The starting design is a 112-residue nanobody that sits against a mostly helical patch of an ERCC4 domain-containing protein, using all three CDR loops and part of its framework. None of these binders has been made or assayed, so every structure and binding effect is a prediction.

Target: MKLAKYKACICEGSAEEAIMDVLIDNHLLIFEREEMLEEQVIRCREGKKFEEKYLRKGFMDKISVIRVLDSRRENFKISKAYENKVDVINVITAPEIEMLIIYNEGKYDDFKKSKLKPSDYCKRNHKMKEVKTYSFVKKYFSNPAILMDAIKKYYEMSRIPKGEYTLLDLINYNNS

Starting binder: EVQLVESGGGLVQAGGSLRLSCVASGITLSGRYLAWYRQPPGNERDWVATIYGELLFYADSVKGRFTVSRDNAKNTLYLQMNSLEPEDTATYYCWDKEYNIWGQGTLVTVSS

Structure prediction before any mutation:
């Protein structure tokens, strides 16, 4: 995967944001926080709003827009005038980021039998009622090696559409 | 049977140092995912440090003061704790992720 000098990391929810913060703060991504626009995860769902805020002000450098998604929702449409300044990269959490928790708990087979959404499955556990929140996920994955192991083991078996990626593609396993 | 046994805890004055050991039996520690956790009195167990292959990770509260290491010849995980503070008072546990096995813990008390 080739990334531009600047990154815009866009998450849909607080759980994804917490995961990305654990990774970036522990130098586990293929880029550093200083390379990110605003040095943080951005909440921007529409390409037109992204253009207005970041591209129209004469920004000269190319940007990789990394969208961390649990679904194949609306396109992140960039107008033709800015097409050469932006690469949009979809990182699929498939089906939801909470799969990392389910896998780490050794509950994957039981989850499959339940036929629930991953977040709903987690919430059946009284201790995980807050599974969607930033603070719960940040604490759950406070040991970053647990998160690394979960990402590796879960997403190695994942199959995703051509031209899309998983969190595994963002991880820097060479960080010693 | 796989066992982890911690030792080296005790009473130390603030600013002092201690070295904790975690000796393993029934498994070889080389290349494994190992961590130190601590449980302050009346609180939840908190993560301290991890060794994952050759990668080292530390909680923000201990960075620069604590060092995790492994001696493969002695099959022992270490935690070197320097510049100890009263807030470091806790029972310290070693943990093997693959088997999800904990040691019995060793108590560290840091007096002011």
């Amino acid at each position: 995967m080739k990334l531009a000098k600047y990154k815009a990391c866009i998450c849909e929810g607080s759980a994804e944001e917490a995961i990305m913060d654990v990774l970036i703060d522990n130098h586990l991504l293929i880029f550093e926080r200083e390379e990110m626009l605003e040095e943080q995860v951005i909440r921007c769902r529409e390409g037109k709003k992204f253009e207005e805020k970041y591209l129209r002000k004469g920004f000269m450098d190319k940007i990789s827009v990394i969208r961390v998604l649990d679904s194949r929702r609306e396109n992140f449409k960039i107008s033709k005038a800015y097409e050469n300044k932006v690469d949009v990269i979809n990182v699929i959490t498939a089906p939801e980021i909470e799969m990392l928790i389910i896998y780490n708990e050794g509950k994957y087979d039981d989850f499959k039998k339940s036929k629930l959404k991953p977040s709903d499955y987690c919430k059946r556990n009284h201790k995980m009622k807050e599974v969607k929140t930033y603070s719960f996920v940040k604490k759950y994955f406070s040991n970053p090696a647990i998160l690394m192991d979960a990402i590796k083991k879960y997403y190695e078996m994942s199959r995703i559409p051509k031209g899309e990626y998983t969190l595994l593609d963002l991880i820097n396993y060479n960080n010693s | 049977e796989v066992q982890l046994v911690e030792s080296g805890g005790g009473l130390v004055q603030a600013g002092g140092s201690l070295r904790l050991s975690c000796v393993a039996s029934g498994i070889t520690l080389s290349g494994r995912y190992l961590a130190w956790y601590r449980q302050p009195p009346g609180n939840e167990r908190d993560w301290v440090a991890t060794i994952y292959g050759e990668l080292l990770f530390y909680a923000d509260s201990v960075k620069g003061r604590f060092t995790v290491s492994r001696d493969n010849a002695k099959n022992t995980l270490y935690l070197q704790m320097n510049s100890l503070e009263p807030e470091d008072t806790a029972t310290y546990y070693c943990w093997d992720k693959e088997y999800n096995i904990w040691g019995q813990g060793t108590l560290v008390t840091v007096s002011s």

Numbering runs sequentially along each chain, not by an antibody scheme. The binder's Trp47 lies against target residues Ser142, Asn143 and Pro144, while its Tyr37 and Thr50 hydrogen-bond to Asn143. Binder residues Tyr33, Tyr52, Phe57 and Trp95 cover a nonpolar target surface formed by Leu28, Pro144, Ala145, Ile146 and Met148. The binder's Asp46 and Lys97 form salt bridges with target Lys139 and Asp149, respectively. Each variant is built on, and compared with, the best design so far, called the incumbent.

## Variant 1: L34Q and L55R

Leu34 in CDR1 has no lasting target contact, while Leu55 in CDR2 rests against target Asn175. Predicted binding is stronger, and this becomes the incumbent. Gln34 also makes no lasting contact, but Arg55 hydrogen-bonds to the target backbone at Asn172. That bond is a plausible cause, though the mutations are not tested separately.

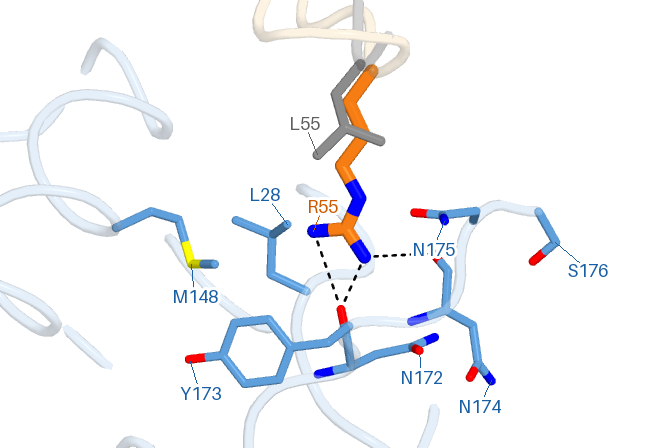
L55R near target Asn172 and Asn175, with the old side chain gray, the new one orange and target residues blue. These views use one predicted model apiece and draw its polar contacts as dashes; some don't hold up in repeat predictions, and the text doesn't count them.

## Variant 2: T50L and K97H

Thr50 in CDR2 hydrogen-bonds to target Asn143, and Lys97 in CDR3 pairs with target Asp149, close to the target's Lys153. The combination is computed to be highly unfavorable. No reliable pose emerges. Leucine lacks a hydroxyl, and histidine is shorter than lysine and mostly neutral, so either could break a polar anchor.

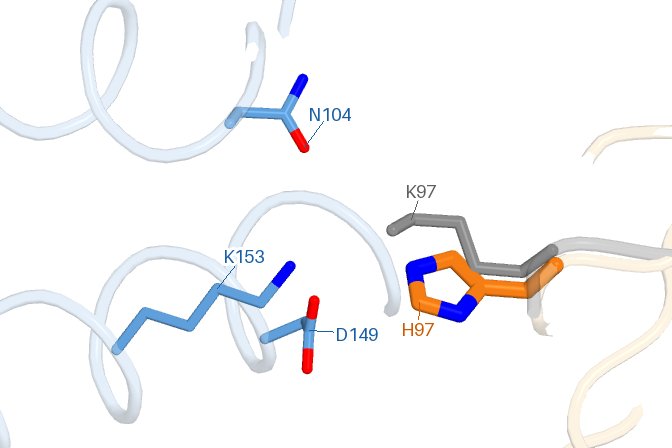
K97H overlaid on the incumbent's pose, beside target Asn104, Asp149 and Lys153.

## Variant 3: R55K and F57Q

In CDR2, Arg55 bonds to the backbone of target Asn172, and Phe57 lies against target Asn26, Leu28 and Pro144. Predicted binding is much weaker. The binder cannot be placed with confidence. Polar glutamine may suit this largely nonpolar patch poorly, and lysine may not reproduce arginine's bond.

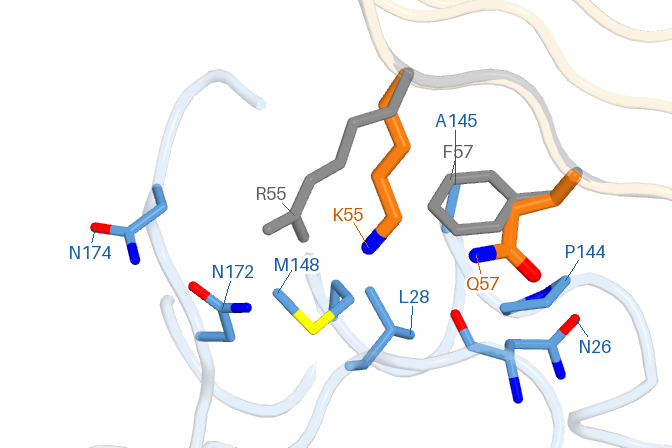
R55K and F57Q overlaid on the incumbent's pose, near target Leu28, Pro144 and Asn172.

## Variant 4: Y52F and F57M

Tyr52 in CDR2 covers target Ala145 and Met148, alongside Phe57's patch. These mutations are predicted to impair binding severely. Phe52 only grazes Ala145, while Met57 meets target Pro144 and Ala145 but leaves Asn26 and Leu28. Both remain hydrophobic, which suggests that fit matters as well as nonpolar character.

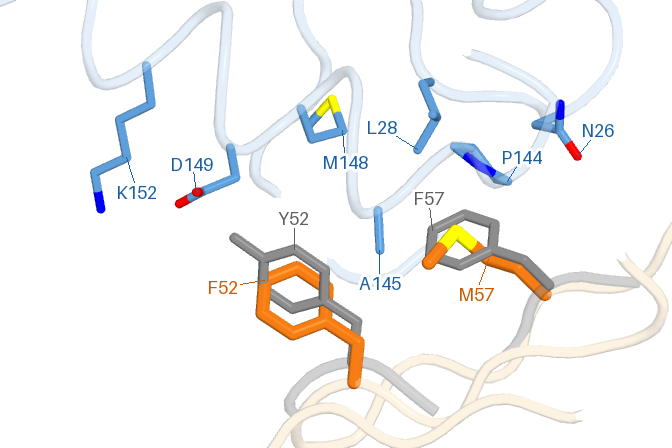
Y52F and F57M among target Leu28, Pro144, Ala145 and Met148.

## Variant 5: S30E

Ser30 in CDR1 makes no persistent contact with the target. Predicted binding is essentially unchanged, and the incumbent stays. Glu30 finds no partner either, which probably explains the result, although the binder's Lys97 gains packing against target Asp149.

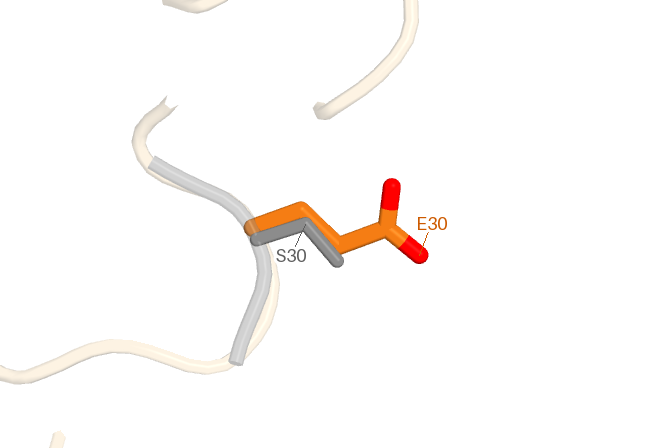
S30E, with no target residue near enough to draw.

## Variant 6: Y52L and Y58R

Tyr52 sits on target Ala145 and Met148, while Tyr58, also in CDR2, just brushes target Asn26. The pair is computed to be strongly unfavorable. Arg58 still brushes Asn26, but Leu52 loses Met148 and scarcely reaches Ala145. Lost packing may be responsible, though the added charge cannot be excluded.

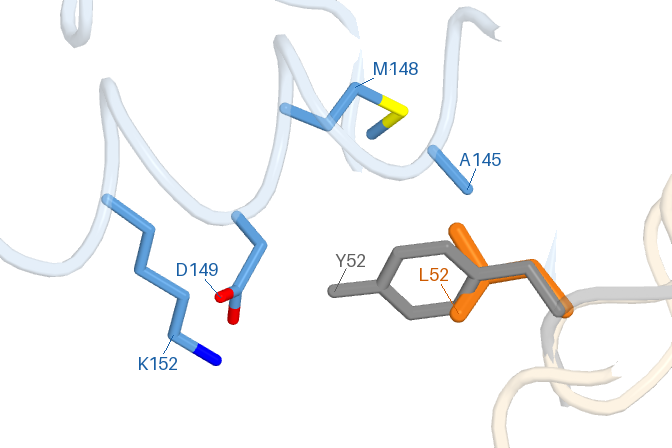
Y52L beside target Ala145, Met148 and Asp149.

## Variant 7: E98D

Glu98 in CDR3 has no stable target partner. Shortening it leaves predicted binding about level, so the mutation is not kept. Asp98 preserves the charge and likewise stays unengaged. Neighboring Lys97 again gains packing on target Asp149, without evident benefit.

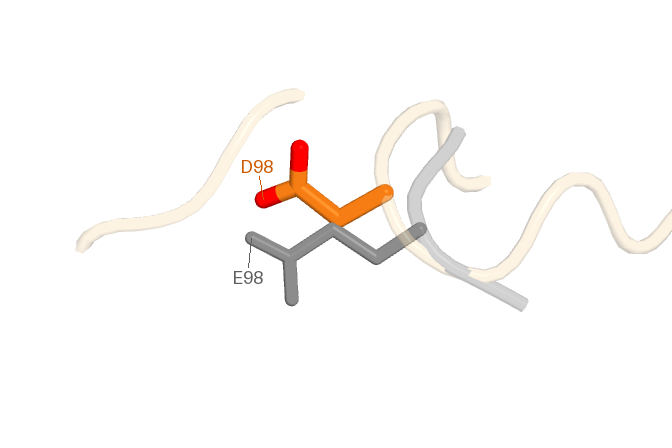
E98D, with no target residue within drawing range.

## Variant 8: Y52Q and F57Y

Tyr52 contacts target Ala145 and Met148, and Phe57 contacts target Asn26, Leu28 and Pro144. Predicted binding is far weaker. Gln52 only skims target Ala145 and Asp149, Tyr57 keeps Leu28 and Pro144, and Arg55 loses its backbone bond. The binder's Lys63 gains a bond to the backbone of target Asp25, but its Asp60 approaches that same acid. Thinner packing and charge repulsion may both contribute.

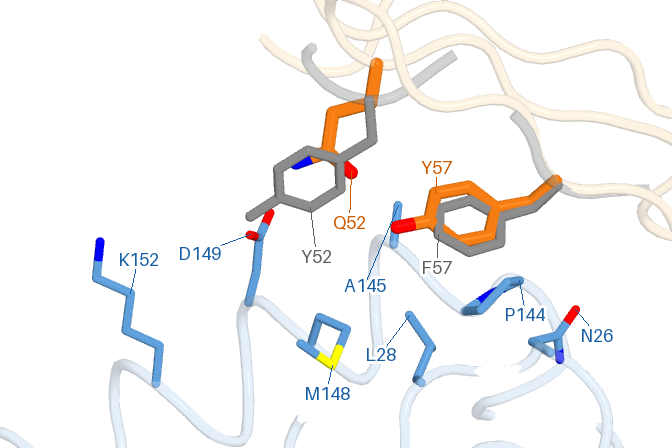
Y52Q and F57Y near target Leu28, Pro144, Ala145 and Asp149.

## Variant 9: F57Y and Y58W

Phe57 occupies the patch around target Leu28 and Pro144, with Tyr58 lightly touching target Asn26. Enlarging both is predicted to impair binding greatly. No dependable pose results, so contacts cannot explain the loss. F57Y has now appeared in two large setbacks, hinting that its hydroxyl fits badly, but it is never tried alone.

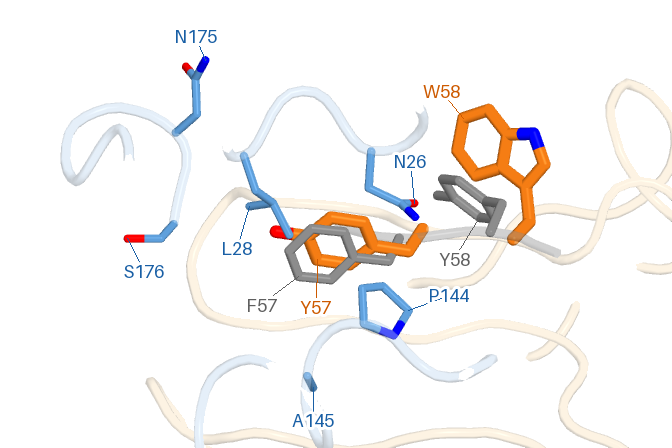
F57Y and Y58W near target Asn26, Leu28 and Pro144.

## Variant 10: Y33N

Tyr33 in CDR1 touches target Ala145 and the Ile146 backbone in the starting design, but holds no steady contact in the incumbent. The mutation is computed to be favorable and is carried forward. Asn33 itself only grazes target Asp149, yet Tyr52 now hydrogen-bonds to that aspartate and Lys97 packs against it. Removing a bulky ring may let these neighbors settle around the acid.

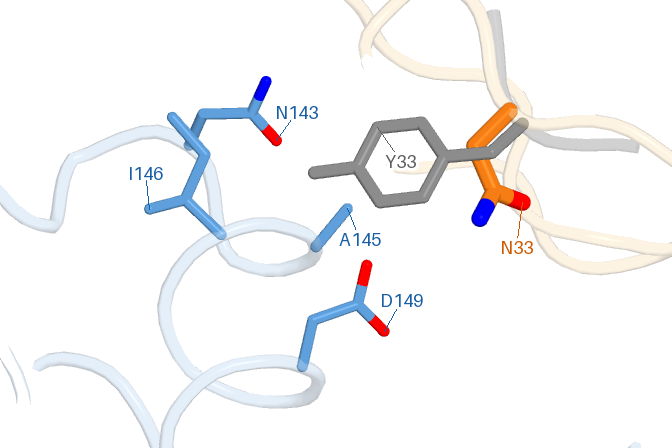
Y33N beside target Ala145, Ile146 and Asp149.

## Variant 11: F57L and Y58N

Phe57 still spans target Asn26, Leu28 and Pro144, and Tyr58 skims Asn26. There is little change in predicted binding, and the incumbent stands. Leu57 retains only Pro144 and Asn58 skims Asn26, while Arg55 picks up Leu28. That compensation may be why a smaller hydrophobe suffices here.

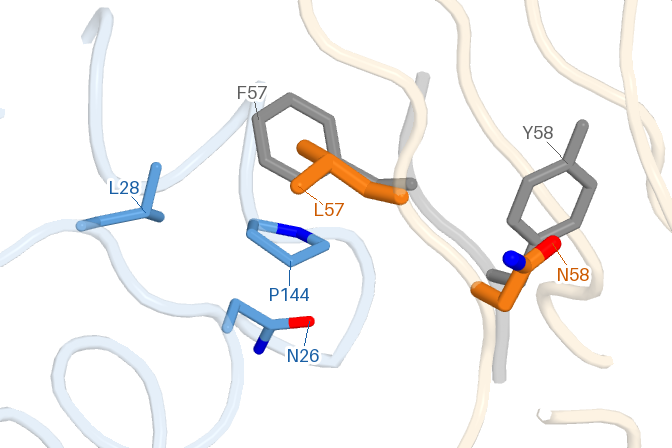
F57L and Y58N beside target Asn26, Leu28 and Pro144.

## Variant 12: T50P and Y52T

Thr50 bonds to target Asn143, while Tyr52 lies against target Ala145 and bonds to target Asp149. Predicted binding is sharply weaker. The modelled placement is uncertain. Proline removes a hydroxyl and could distort the backbone, and threonine at 52 is probably too short to reach Asp149.

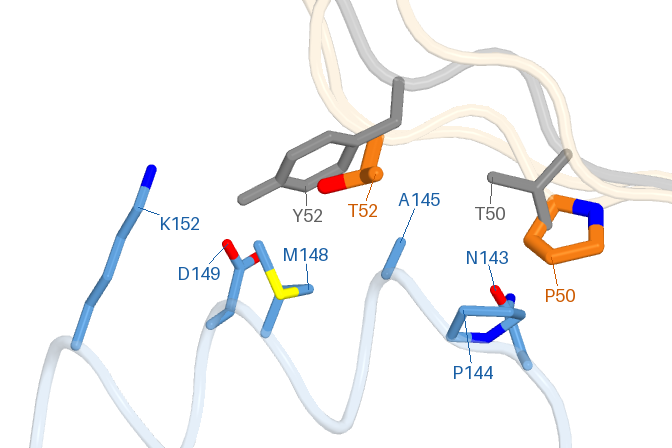
T50P and Y52T overlaid on the incumbent's pose, near target Asn143, Ala145 and Asp149.

## Variant 13: N33L and Y52L

Asn33 just reaches target Asp149, and Tyr52 engages both that residue and target Ala145. The pair is computed to be roughly neutral and is not retained. Leu52 loses the hydrogen bond and hardly meets Ala145, but binder residues Leu33, Thr50 and Phe57 all close onto that alanine. The binder's Glu44 also replaces Asp46 as partner to target Lys139. The new packing may offset the loss of tyrosine.

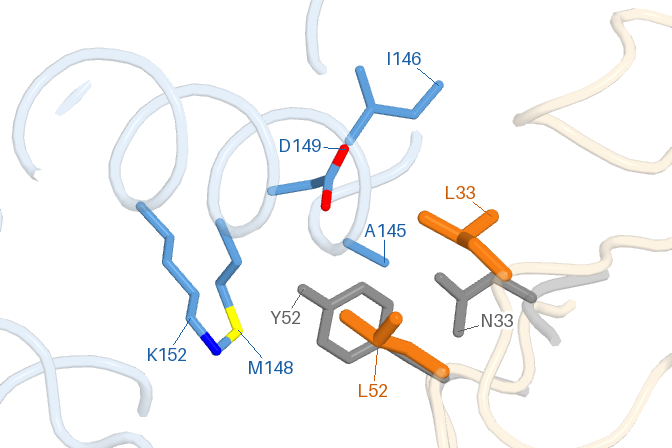
N33L and Y52L around target Ala145, Met148 and Asp149.

## Variant 14: N33L and G53D

Asn33 has only its faint contact with target Asp149, and Gly53 in CDR2 has no consistent partner. The mutations are predicted to improve binding, giving a new incumbent. Leu33, Thr50 and Phe57 again gather on target Ala145, and Lys97 bonds to target Asn104, although some contacts go, including Asp46's salt bridge. Asp53 makes no steady contact. Enclosing Ala145 while keeping Tyr52 is a likely advantage, but an indirect role for Asp53 remains possible.

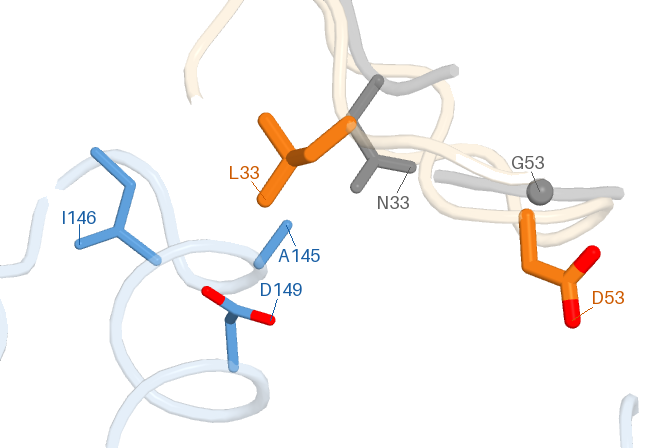
N33L and G53D, with target Ala145, Ile146 and Asp149.

## Variant 15: E54D and F57R

Glu54 in CDR2 brushes target Asn175, and Phe57 covers target Leu28, Pro144 and Ala145. Predicted binding is weaker. The binder adopts a different pose, with Asp54 unengaged and Arg57 forming a salt bridge to target Glu34, beside the like-charged target Arg33. The original nonpolar patch probably accommodates a charge poorly.

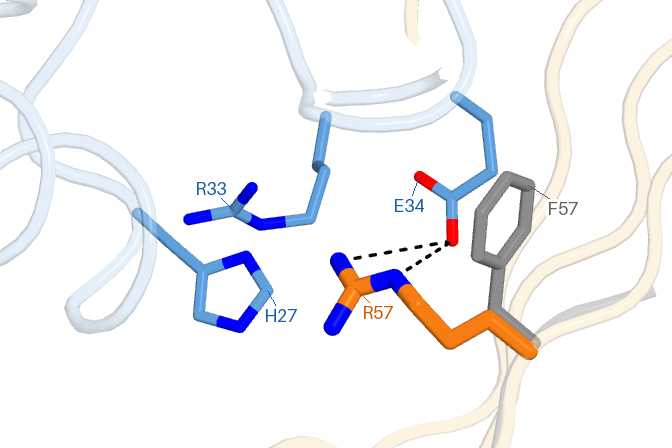
F57R near target His27, Arg33 and Glu34, with the incumbent overlaid on the new pose.

## Variant 16: R55L and W95K

Arg55 now bonds to the target backbone at both His27 and Asn172, and Trp95 in CDR3 rests on target Ile146. This change is computed to be unfavorable. Leu55 lies against target Met148 and Asn175, while Lys95 finds no lasting partner. The lost hydrogen bonds, the lost aromatic packing or both could account for it.

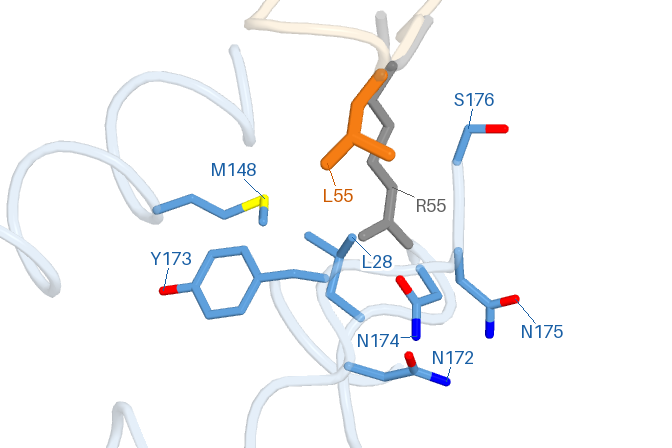
R55L near target Met148, Asn172 and Asn175.

## Variant 17: Y52G and F57W

Tyr52 spans target Ala145, Met148 and Asp149, and Phe57 spans target Leu28, Pro144 and Ala145. Together the mutations are predicted to impair binding. Gly52 loses those contacts, Trp57 misses Leu28, and Arg55 loses both backbone bonds. New links from the binder's Arg45 and Asp46 to target Lys139 apparently cannot compensate.

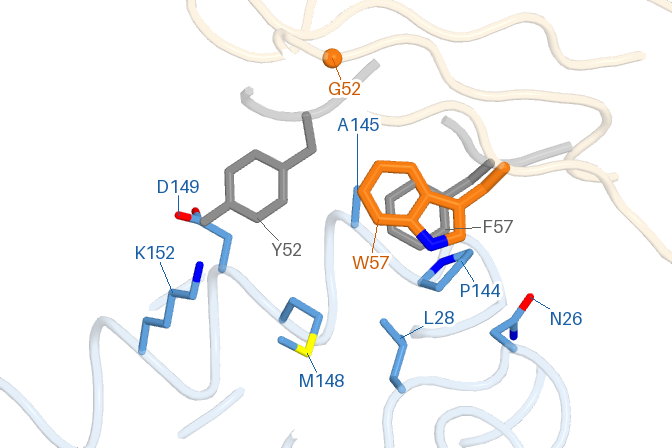
Y52G and F57W among target Leu28, Pro144, Ala145 and Asp149.

## What the predictions favor

The best design is variant 14, which carries Y33L, L34Q, G53D and L55R relative to the start. Its predicted binding is far stronger than the starting design's, and its interface is modelled with confidence.

Final binder: EVQLVESGGGLVQAGGSLRLSCVASGITLSGRLQAWYRQPPGNERDWVATIYDERLFYADSVKGRFTVSRDNAKNTLYLQMNSLEPEDTATYYCWDKEYNIWGQGTLVTVSS

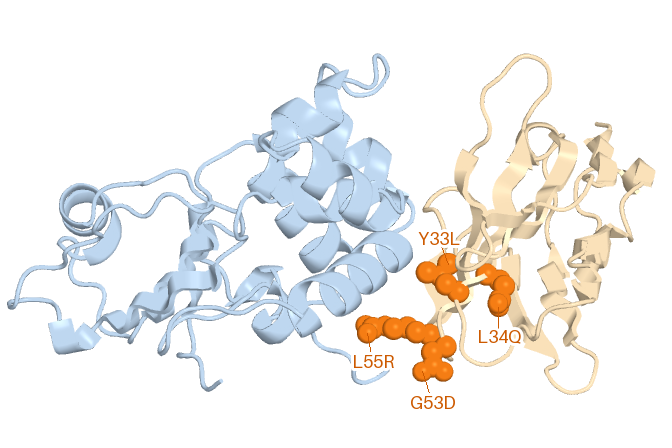
The final complex, with the target pale blue, the binder pale orange and side chains that differ from the start as orange spheres.

The predictions favor a close nonpolar fit over target residues Pro144, Ala145, Ile146 and Met148, supplied by the binder's Leu33, Trp47, Tyr52, Phe57 and Trp95. Binder position 33 does better with something smaller than tyrosine. Position 52 favors tyrosine, which both packs and hydrogen-bonds, and position 57 favors phenylalanine, although leucine is tolerated at each in one combination.

Around this center, the favored design has well-placed polar groups: Tyr37 and Thr50 hydroxyls for target Asn143, Lys97 for target Asp149 and Asn104, and the long donor Arg55 for the target backbone at His27 and Asn172.

The predictions argue against polar or charged residues at binder position 57, shrinking 52 without compensating packing, and giving up Thr50, Arg55, Trp95 or Lys97. These cautions all come from paired mutations, so individual blame is inferred. The acidic substitutions at binder positions 30 and 98, off the interface, bring no predicted gain.